# An antibody Fv against 4a-hydroxytetrahydrobiopterin dehydratase

The starting design is an antibody Fv that sits across helices and an adjoining loop of 4a-hydroxytetrahydrobiopterin dehydratase from Bacteroidota. All structures and effects on binding described here are computed, not measured.

Target sequence: MWKESNNALYRKFEFKDFSEAFAFMTRVAMEAEKMNHHPRWTNVYNTVEVWLNTHDAGDTVTEKDHKLSARIDRLVKSE

Starting design: VH: QVQLVQSGAEVKKPGSSVKVSCKASGGSKYGLIIHWVRQAPGQGLEWMGGILLSSGSADYNQRFKGRVTITADESTSTAYMELSSLRSEDTAVYYCARPNLELGGSFAFAYWGQGTLVTVSS VL: DIVMTQTPLSLSVTPGQPASISCRSSQSLVLLDGENDLHWYLQKPGQSPQLLIYFASNRASGVPDRFSGSGSGTDFTLKISRVEAEDVGVYYCMQYEDSPRTFGQGTKLEIK

Folding the sequences together gives this model.
């Protein structure tokens, strides 16, 4: 579940291993590019942390961030 | 039970402004966007814009840019749509609507207000 | 803007007969997970619109199973297998893929 704090939507994802984490990041990257709306994120081994906000709107949460977060959630649930 | 309750009908003169309210109750407040859609008599539906209640960030249909302002009060879960420089062709029913993200993350307008008739006449 | 074109704009149907409404978008509405960001609404006479179908083919809660949606990309169809008197109204498709959100012109369904 996503949480809103510090003008961003945040979620941490944990996977079986690095391969699964990287596959997830690749799929998120394709969604982000299609929307022209990109996350800030980190990956350490099986863990991916994602922050979403909108730079053009003064680094705050907008509808685009909620739309991308919903698309990301669909990617995880389809597994 | 999810409800969107709008303010009452208004009669306005050309050149004036109108401000319509929409109070949301029930349902999740997470990612709550209130949209505004108008319908002129005998015509179809036209999206005007929407606002994310948590941040107050609004997105507008450019056809209304400069005349429409959408605002929100998160503490009361109320959105407002103000349309200025009214003309007779702005006579319409104005609806608010919101998604239910539990429908597969869909932003489809799952719930609608009752509509607010705004009549612009001299 | 993504233009949504509905056909026909008006339908007269004998009760118990099927009805079919087409919606075409000027751009693809397909998402990377294969779903389509296309939704259908019914506005019954004197009422607010109500959601019928989301993501092209999923019925909203309380919508009878005689309603079905199909299609992908740019071509979508709403079907009613057996039209009933309560189905009278105007049907709209809407896309949420891009801003502004846009509706088709509407298809008025009447009983013969």
């Amino acid at each position: 579940m996503w949480k809103e704090s510090n003008n961003a939507l945040y979620r941490k994802f944990e996977f079986k291993d690095f391969s699964e984490a990287f596959a997830f990041m690749t799929r998120v990257a394709m969604e982000a590019e299609k929307m022209n709306h990109h996350p800030r994120w980190t990956n350490v081994y099986n863990t991916v942390e994602v922050w979403l906000n909108t730079h053009d709107a003064g680094d705050t949460v907008t509808e685009k961030d909620h739309k991308l977060s919903a698309r990301i959630d669909r990617l995880v649930k389809s597994e | 039970q999810v409800q969107l309750v709008q303010s009452g009908a208004e009669v306005k003169k050309p050149g004036s402004s109108v401000k319509v309210s929409c109070k949301a109750s029930g349902g999740s407040k997470y990612g709550l966007i209130i949209h505004w859609v108008r319908q002129a008599p005998g015509q179809g539906l036209e999206w005007m814009g929407g606002i994310l209640l948590s941040s107050g960030s609004a997105d507008y249909n450019q056809r209304f840019k400069g005349r429409v302002t959408i605002t929100a009060d998160e503490s009361t879960s109320t959105a407002y749509m103000e349309l200025s420089s009214l003309r007779s062709e702005d006579t319409a029913v104005y609806y608010c609507a919101r998604p239910n993200l539990e429908l597969g993350g869909s932003f489809a307008f799952a719930y609608w207000g009752q509509g607010t008739l705004v009549t612009v006449s001299s | 803007d993504i233009v949504m074109t509905q056909t026909p704009l008006s339908l007269s149907v004998t009760p118990g007969q099927p009805a079919s409404i087409s919606c075409r978008s000027s751009q693809s509405l397909v998402l990377l997970d294969g779903e389509n960001d296309l939704h259908w609404y019914l506005q019954k006479p004197g009422q607010s619109p109500q959601l019928l179908i989301y993501f092209a083919s999923n019925r909203a809660s309380g919508v009878p199973d005689r309603f079905s949606g199909s299609g992908s990309g740019t071509d979508f169809t709403l079907k009613i297998s057996r039209v009933e008197a309560e189905d009278v109204g105007v049907y709209y498709c809407m896309q949420y893929e891009d801003s502004p959100r846009t509706f088709g012109q509407g298809t008025k369904l009447e009983i013969k």

Binder residues carry H: for the heavy chain or L: for the light chain, and target residues have no prefix. Numbering is sequential along each chain.

CDR-H2 meets the target loop at Val61 and Thr62. On the helix that follows, H:Tyr30, H:Leu52 and H:Phe107 gather around His66, while L:Tyr96 and L:Arg101 make polar contacts with Glu63. CDR-L1 reaches Met30, Glu31 and Lys34 and sets acidic side chains against Arg71 and Arg74.

Each candidate is made from the best design so far, called the reference, and compared with it. The starting design is the first reference.

## 1. H:G31I and L:L32H

Combining H:G31I with L:L32H gives a far poorer predicted binder. In the reference, H:Gly31 grazes His66 and L:Leu32 rests against Met30 and Glu31. The candidate cannot be placed reliably on the target, so its contacts are unknown. Isoleucine may crowd CDR-H1, or polar histidine may suit Met30 less well than leucine does.

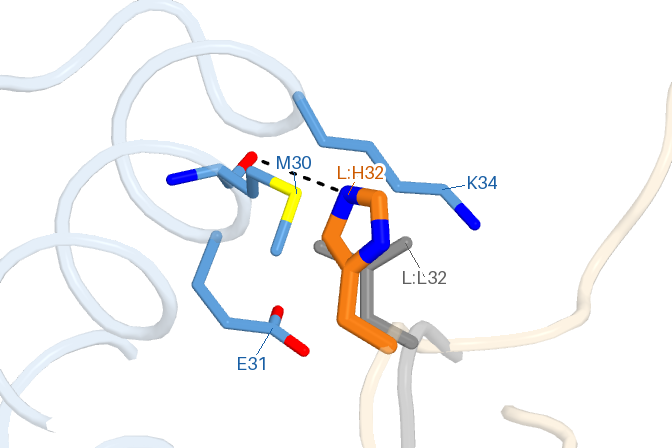
L:L32H beside Met30, Glu31 and Lys34, with the old side chain gray, the new one orange and target residues blue. Only one of the repeated predictions is pictured each time, with dashes for its possible hydrogen bonds; the text counts only contacts that most of the models share.

## 2. H:F107S and L:R101E

With H:F107S and L:R101E, the candidate is a much poorer predicted binder, and its position is uncertain. H:Phe107 normally covers His66, Lys67 and Ala70, and L:Arg101 forms a salt bridge with Glu63. Serine gives up the aromatic surface, while glutamate would face another acid. Either could account for the loss.

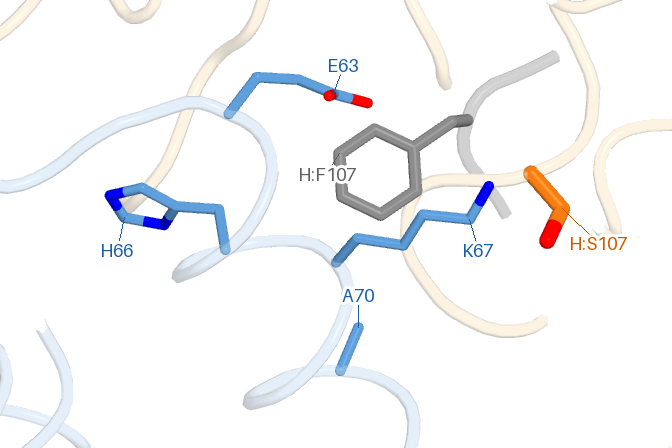
H:F107S with Glu63, His66, Lys67 and Ala70.

## 3. H:G105L and L:R101K

H:G105L and L:R101K together make a far poorer predicted binder, with no dependable bound structure. H:Gly105 only brushes Ala70 in the reference, and leucine may not fit there. Lysine keeps the charge of L:Arg101, but it is shorter and lacks the flat guanidinium group, so it may pair less well with Glu63.

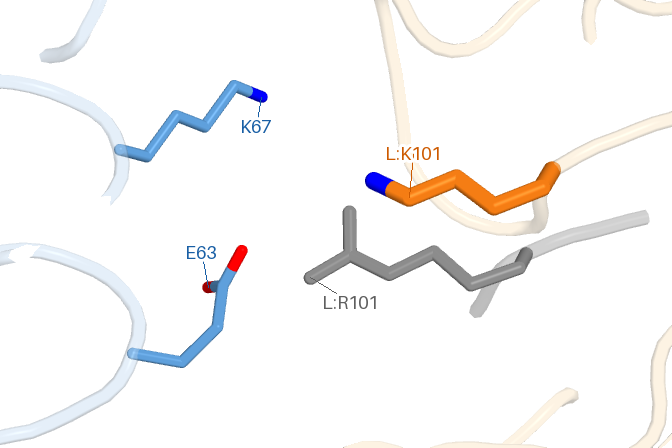
L:R101K next to Glu63 and Lys67.

## 4. H:S55T and H:S57A

The candidate carrying H:S55T and H:S57A is a better predicted binder. H:Thr55 keeps serine's hydrogen bond to the Val61 backbone and, with an extra methyl group, also nestles against that residue. H:Ala57 lies against Thr62 as serine did. Closer nonpolar contact with this loop plausibly outweighs the loss elsewhere of the salt bridge from L:Asp37 to Arg71, though neither edit can be credited alone. Both carry forward into the new reference.

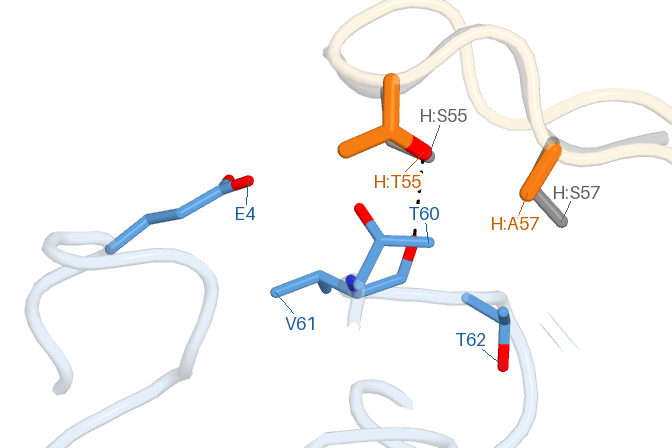
H:S55T and H:S57A near Glu4, Thr60, Val61 and Thr62.

## 5. H:T55R and L:D98W

A far poorer predicted binder results from H:T55R with L:D98W. The reference has H:Thr55 fitted against Val61 and L:Asp98 at the fringe of Lys67, whereas the candidate finds no convincing placement. Both new side chains are much larger, so crowding at either site is possible.

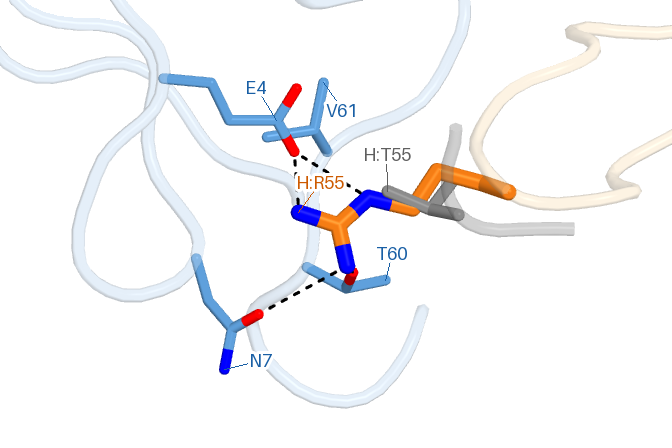
H:T55R among Glu4, Asn7, Thr60 and Val61.

## 6. H:Y30H and H:T55F

Pairing H:Y30H with H:T55F yields a much poorer predicted binder, whose contacts cannot be assigned. Histidine offers less surface than H:Tyr30 presents to His66. Phenylalanine is bulky and has no hydroxyl to reproduce threonine's hydrogen bond to the Val61 backbone, which may also contribute.

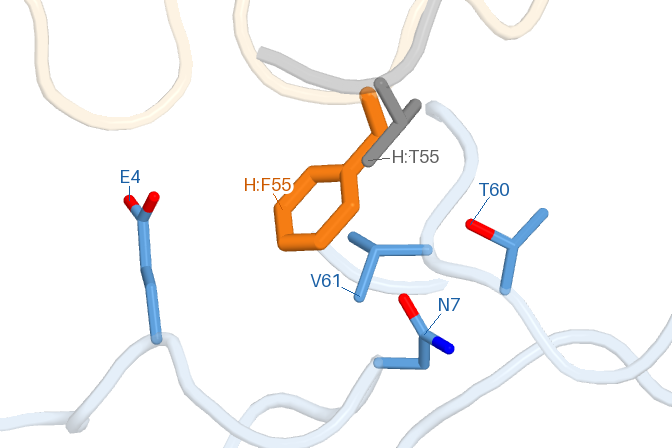
H:T55F with Glu4, Asn7, Thr60 and Val61.

## 7. L:L31D

L:L31D alone makes the candidate a far poorer predicted binder. L:Leu31 lies along Arg71 in the reference, and with aspartate no reliable complex emerges. An acid beside arginine looks attractive, but arginine also has a hydrocarbon stem. This position probably needs nonpolar contact more than another charge in an already acidic loop.

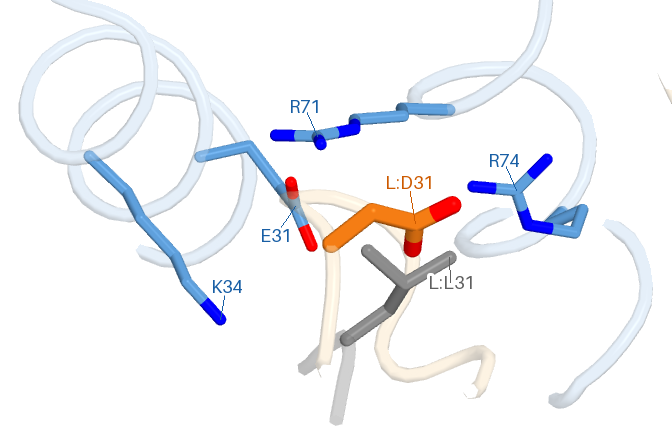
L:L31D overlaid on the reference pose, with Glu31, Lys34, Arg71 and Arg74.

## 8. L:F55P and L:Y96Q

The edits L:F55P and L:Y96Q produce a poorer predicted binder. L:Phe55 leans on Arg74, whereas proline makes no lasting contact. L:Gln96 keeps the backbone hydrogen bond to Lys67 but loses tyrosine's hydrogen bond to Glu63 and its packing against both residues. Losing either aromatic side chain could explain the decline.

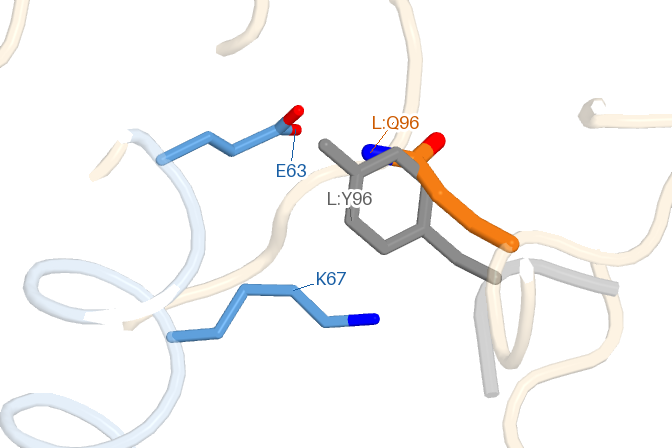
L:Y96Q beside Glu63 and Lys67.

## 9. H:L52N and H:T55Y

With H:L52N and H:T55Y, the Fv is a far poorer predicted binder and has no trustworthy pose. H:Leu52 spans Val61, Thr62 and His66 in the reference, a role that polar asparagine may fill badly. Tyrosine has a hydroxyl, as H:Thr55 does, but probably holds it too far out to make the same bond to Val61.

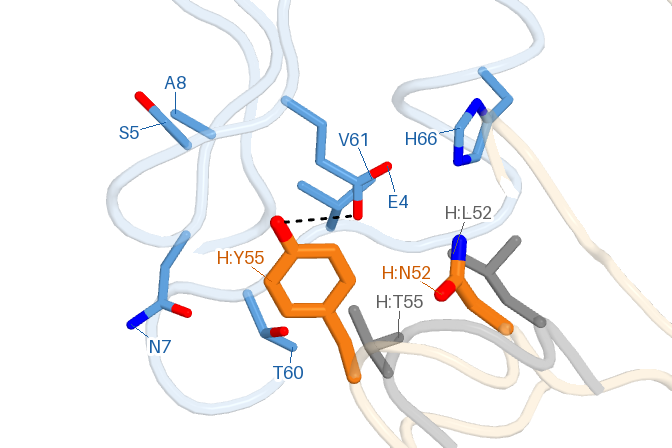
H:L52N and H:T55Y with Glu4, Asn7, Thr60, Val61 and His66.

## 10. H:F107Y and L:L32K

H:F107Y plus L:L32K gives a much poorer predicted binder. In the reference, H:Phe107 presses on His66 and Lys67, while L:Leu32 meets Met30 and Glu31 and makes a backbone hydrogen bond to the latter. The candidate's placement is unresolved. The added hydroxyl may lack room, or lysine may bring charge to a spot that prefers hydrocarbon.

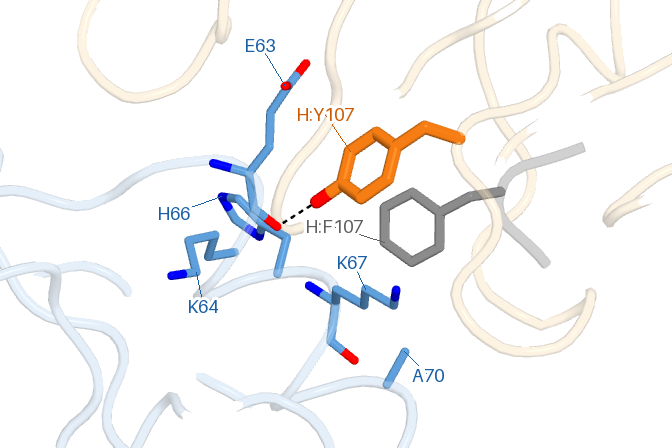
H:F107Y near Glu63, Lys64, His66, Lys67 and Ala70.

## 11. H:L52I and H:G105N

Introducing H:L52I and H:G105N leaves a poorer predicted binder. H:Ile52 keeps Thr62 and His66 but trades Val61 for Glu63. H:Asn105 sits against Ala70 and Arg74, which glycine only skims. Added contact is no guarantee of improvement: the lost Val61 packing may matter, or CDR-H3 may rely on glycine's backbone freedom.

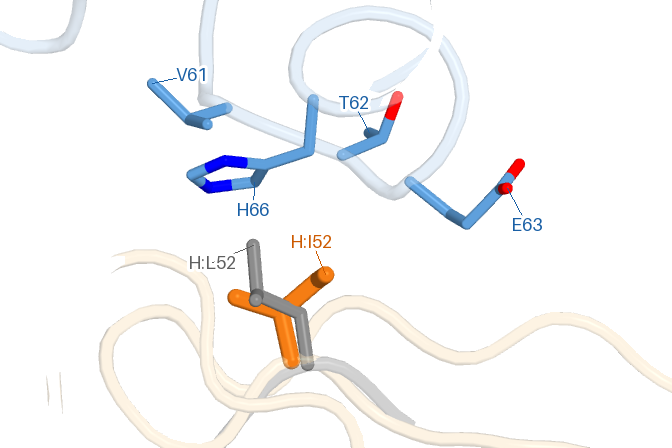
H:L52I with Val61, Thr62, Glu63 and His66.

## 12. H:Y30R and H:G104L

The candidate with H:Y30R and H:G104L is a far poorer predicted binder. Where H:Tyr30 rests on His66, arginine makes only glancing contact with Met1 and Trp2. H:Leu104 forms a backbone hydrogen bond to Arg74, which glycine just brushes in the reference, but such a bond needs no leucine side chain. Lost His66 packing or a strained CDR-H3 could be responsible.

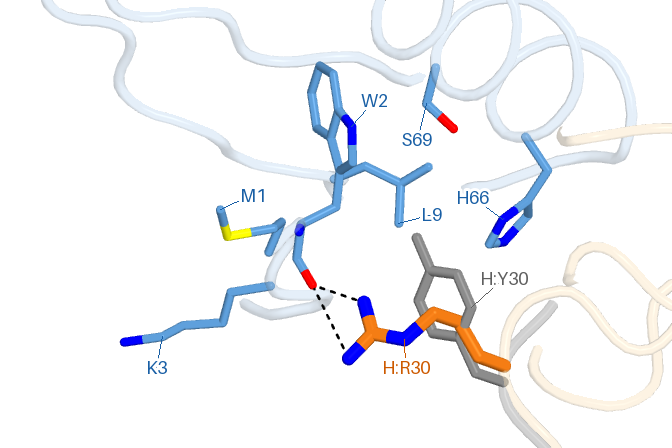
H:Y30R among Met1, Trp2, Leu9, His66 and Ser69.

## 13. H:I33R

On its own, H:I33R makes a far poorer predicted binder. H:Ile33 abuts Glu63, so arginine might seem to offer a salt bridge, yet no credible complex forms. Glu63 already pairs with L:Arg101 and has Lys67 nearby. Another long, positive side chain probably brings crowding and repulsion.

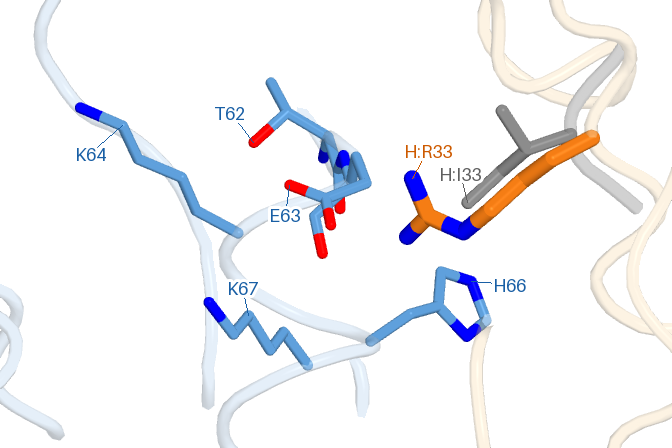
H:I33R overlaid on the reference pose, with Thr62, Glu63, His66 and Lys67.

## 14. L:E35A

The single edit L:E35A gives a better predicted binder. L:Glu35 forms a salt bridge with Arg74 in the starting design but has no persistent contact in the current reference, and alanine just grazes Arg74. Elsewhere, L:Asp37 regains its salt bridge with Arg71, while H:Ser54 loses a hydrogen bond to Glu4. Removing an unpaired acid may ease repulsion within CDR-L1 and let the loop settle. This candidate becomes the reference.

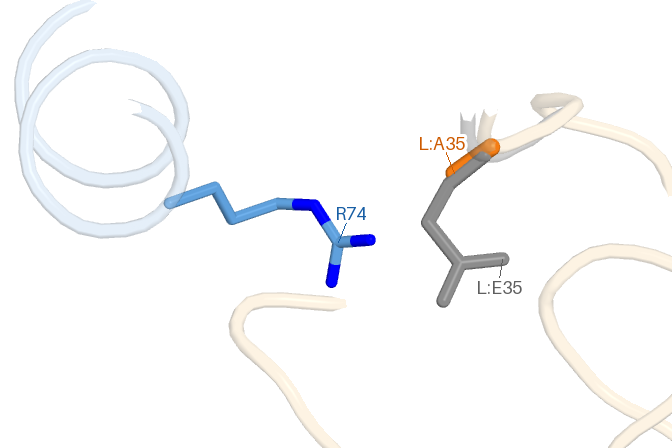
L:E35A beside Arg74.

## 15. L:Y96D and L:E97W

Together, L:Y96D and L:E97W make a poorer predicted binder. L:Asp96 keeps the backbone hydrogen bond to Lys67 and adds a salt bridge there, but gives up tyrosine's packing and its hydrogen bond to Glu63. L:Trp97 loses glutamate's salt bridge with Arg71 and backbone bond to Lys67, only skimming those residues and Lys34. H:Asp59 also ends up near the like-charged Glu63. The new ion pair apparently cannot repay these costs.

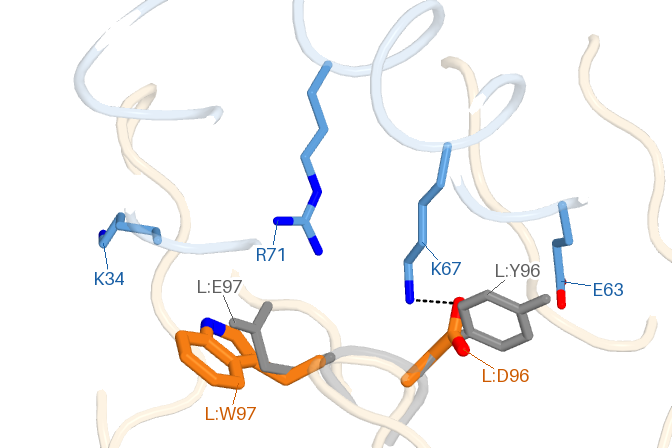
L:Y96D and L:E97W with Lys34, Glu63, Lys67 and Arg71.

## 16. H:Y30A

A poorer predicted binder follows from H:Y30A. Tyrosine lies against His66, while alanine keeps no regular contact with the target. Because this edit stands alone, it is direct evidence that the tyrosine side chain contributes, most likely through ring packing with the histidine.

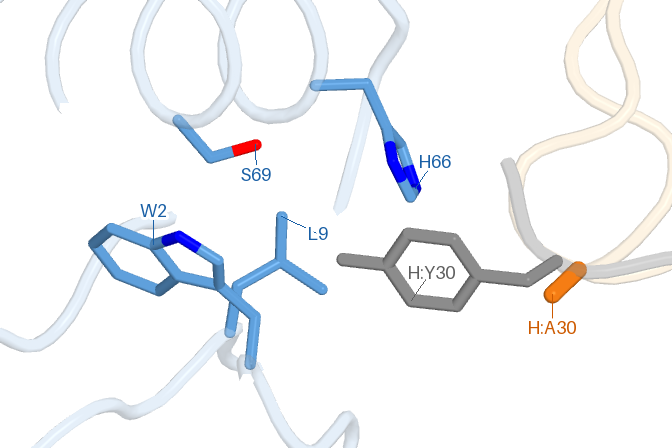
H:Y30A near Trp2, Leu9, His66 and Ser69.

## 17. H:G31Q and L:Y96H

With H:G31Q and L:Y96H, the candidate is a poorer predicted binder. H:Gln31 packs and hydrogen-bonds with His66, which glycine hardly reaches. L:His96 hydrogen-bonds to Glu63 and Lys67 and stays against Lys67, but loses tyrosine's packing with Glu63. Meanwhile, H:Phe107 exchanges Ala70 for Glu63, and L:Asp37 gains a salt bridge with Lys67. Given these gains, the contacts do not readily explain the result.

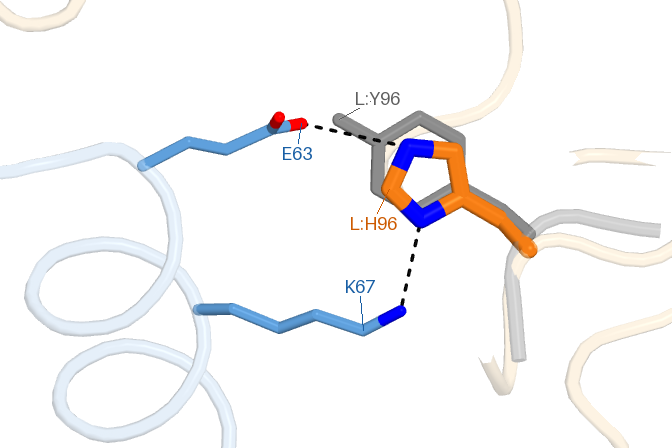
L:Y96H next to Glu63 and Lys67.

## 18. L:V30L and L:L32I

Combining L:V30L with L:L32I yields a better predicted binder. L:Leu30 keeps valine's backbone hydrogen bond to Lys34. L:Ile32 retains Met30 and Glu31, extends to Arg27, Lys34 and Leu75, and makes a backbone hydrogen bond to Glu31. Isoleucine branches closer to the backbone than leucine and seems to fit this helical surface more fully, although L:Leu30 may help position the loop. Both edits are kept.

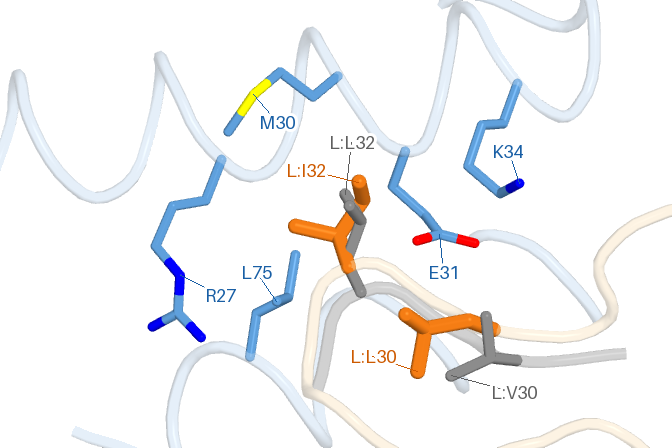
L:V30L and L:L32I with Arg27, Met30, Glu31, Lys34 and Leu75.

## What this target wants from a binder

Candidate 18 is the best overall and a far better predicted binder than the starting design, with a confidently modelled interface. It carries H:S55T, H:S57A, L:V30L, L:L32I and L:E35A.

Final design: VH: QVQLVQSGAEVKKPGSSVKVSCKASGGSKYGLIIHWVRQAPGQGLEWMGGILLSTGAADYNQRFKGRVTITADESTSTAYMELSSLRSEDTAVYYCARPNLELGGSFAFAYWGQGTLVTVSS VL: DIVMTQTPLSLSVTPGQPASISCRSSQSLLLIDGANDLHWYLQKPGQSPQLLIYFASNRASGVPDRFSGSGSGTDFTLKISRVEAEDVGVYYCMQYEDSPRTFGQGTKLEIK

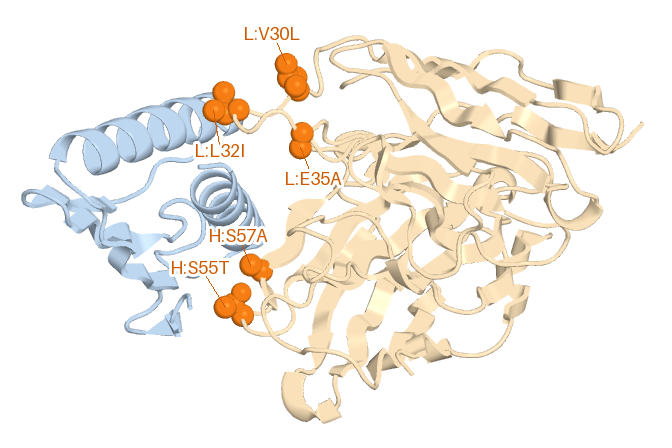
The whole final complex, with the target pale blue, the binder pale orange and side chains that differ from the start as orange spheres.

Along the helix from Glu63 to Ala70, the predictions favor aromatic and aliphatic packing: H:Tyr30, H:Leu52 and H:Phe107 around His66, and H:Ile33 against Glu63. L:Tyr96 supplies both a ring and a hydrogen bond, and L:Arg101 balances the charge of Glu63. At the Val61 and Thr62 loop, they favor compact residues, with a hydroxyl at H:Thr55 and a methyl at H:Ala57.

On the light-chain side, the favored arrangement places branched hydrocarbons at L:Leu31 and L:Ile32 and a ring at L:Phe55. Acids appear useful where they have steady partners: L:Asp33 with Arg74, L:Asp37 with Arg71, and L:Glu97 with Lys34 and Arg71. Alanine is preferred to the unpaired L:Glu35.

The clearest predicted penalties, each isolated by a single edit, are arginine in place of H:Ile33, aspartate in place of L:Leu31 and removal of the H:Tyr30 ring. Bulky replacements for H:Thr55 and substitutions of H:Gly31, H:Gly104 or H:Gly105 also look unfavorable, though that evidence, like the evidence for most other positions, comes from paired edits. Overall, the predictions favor small adjustments of shape that preserve the aromatic contacts and paired charges.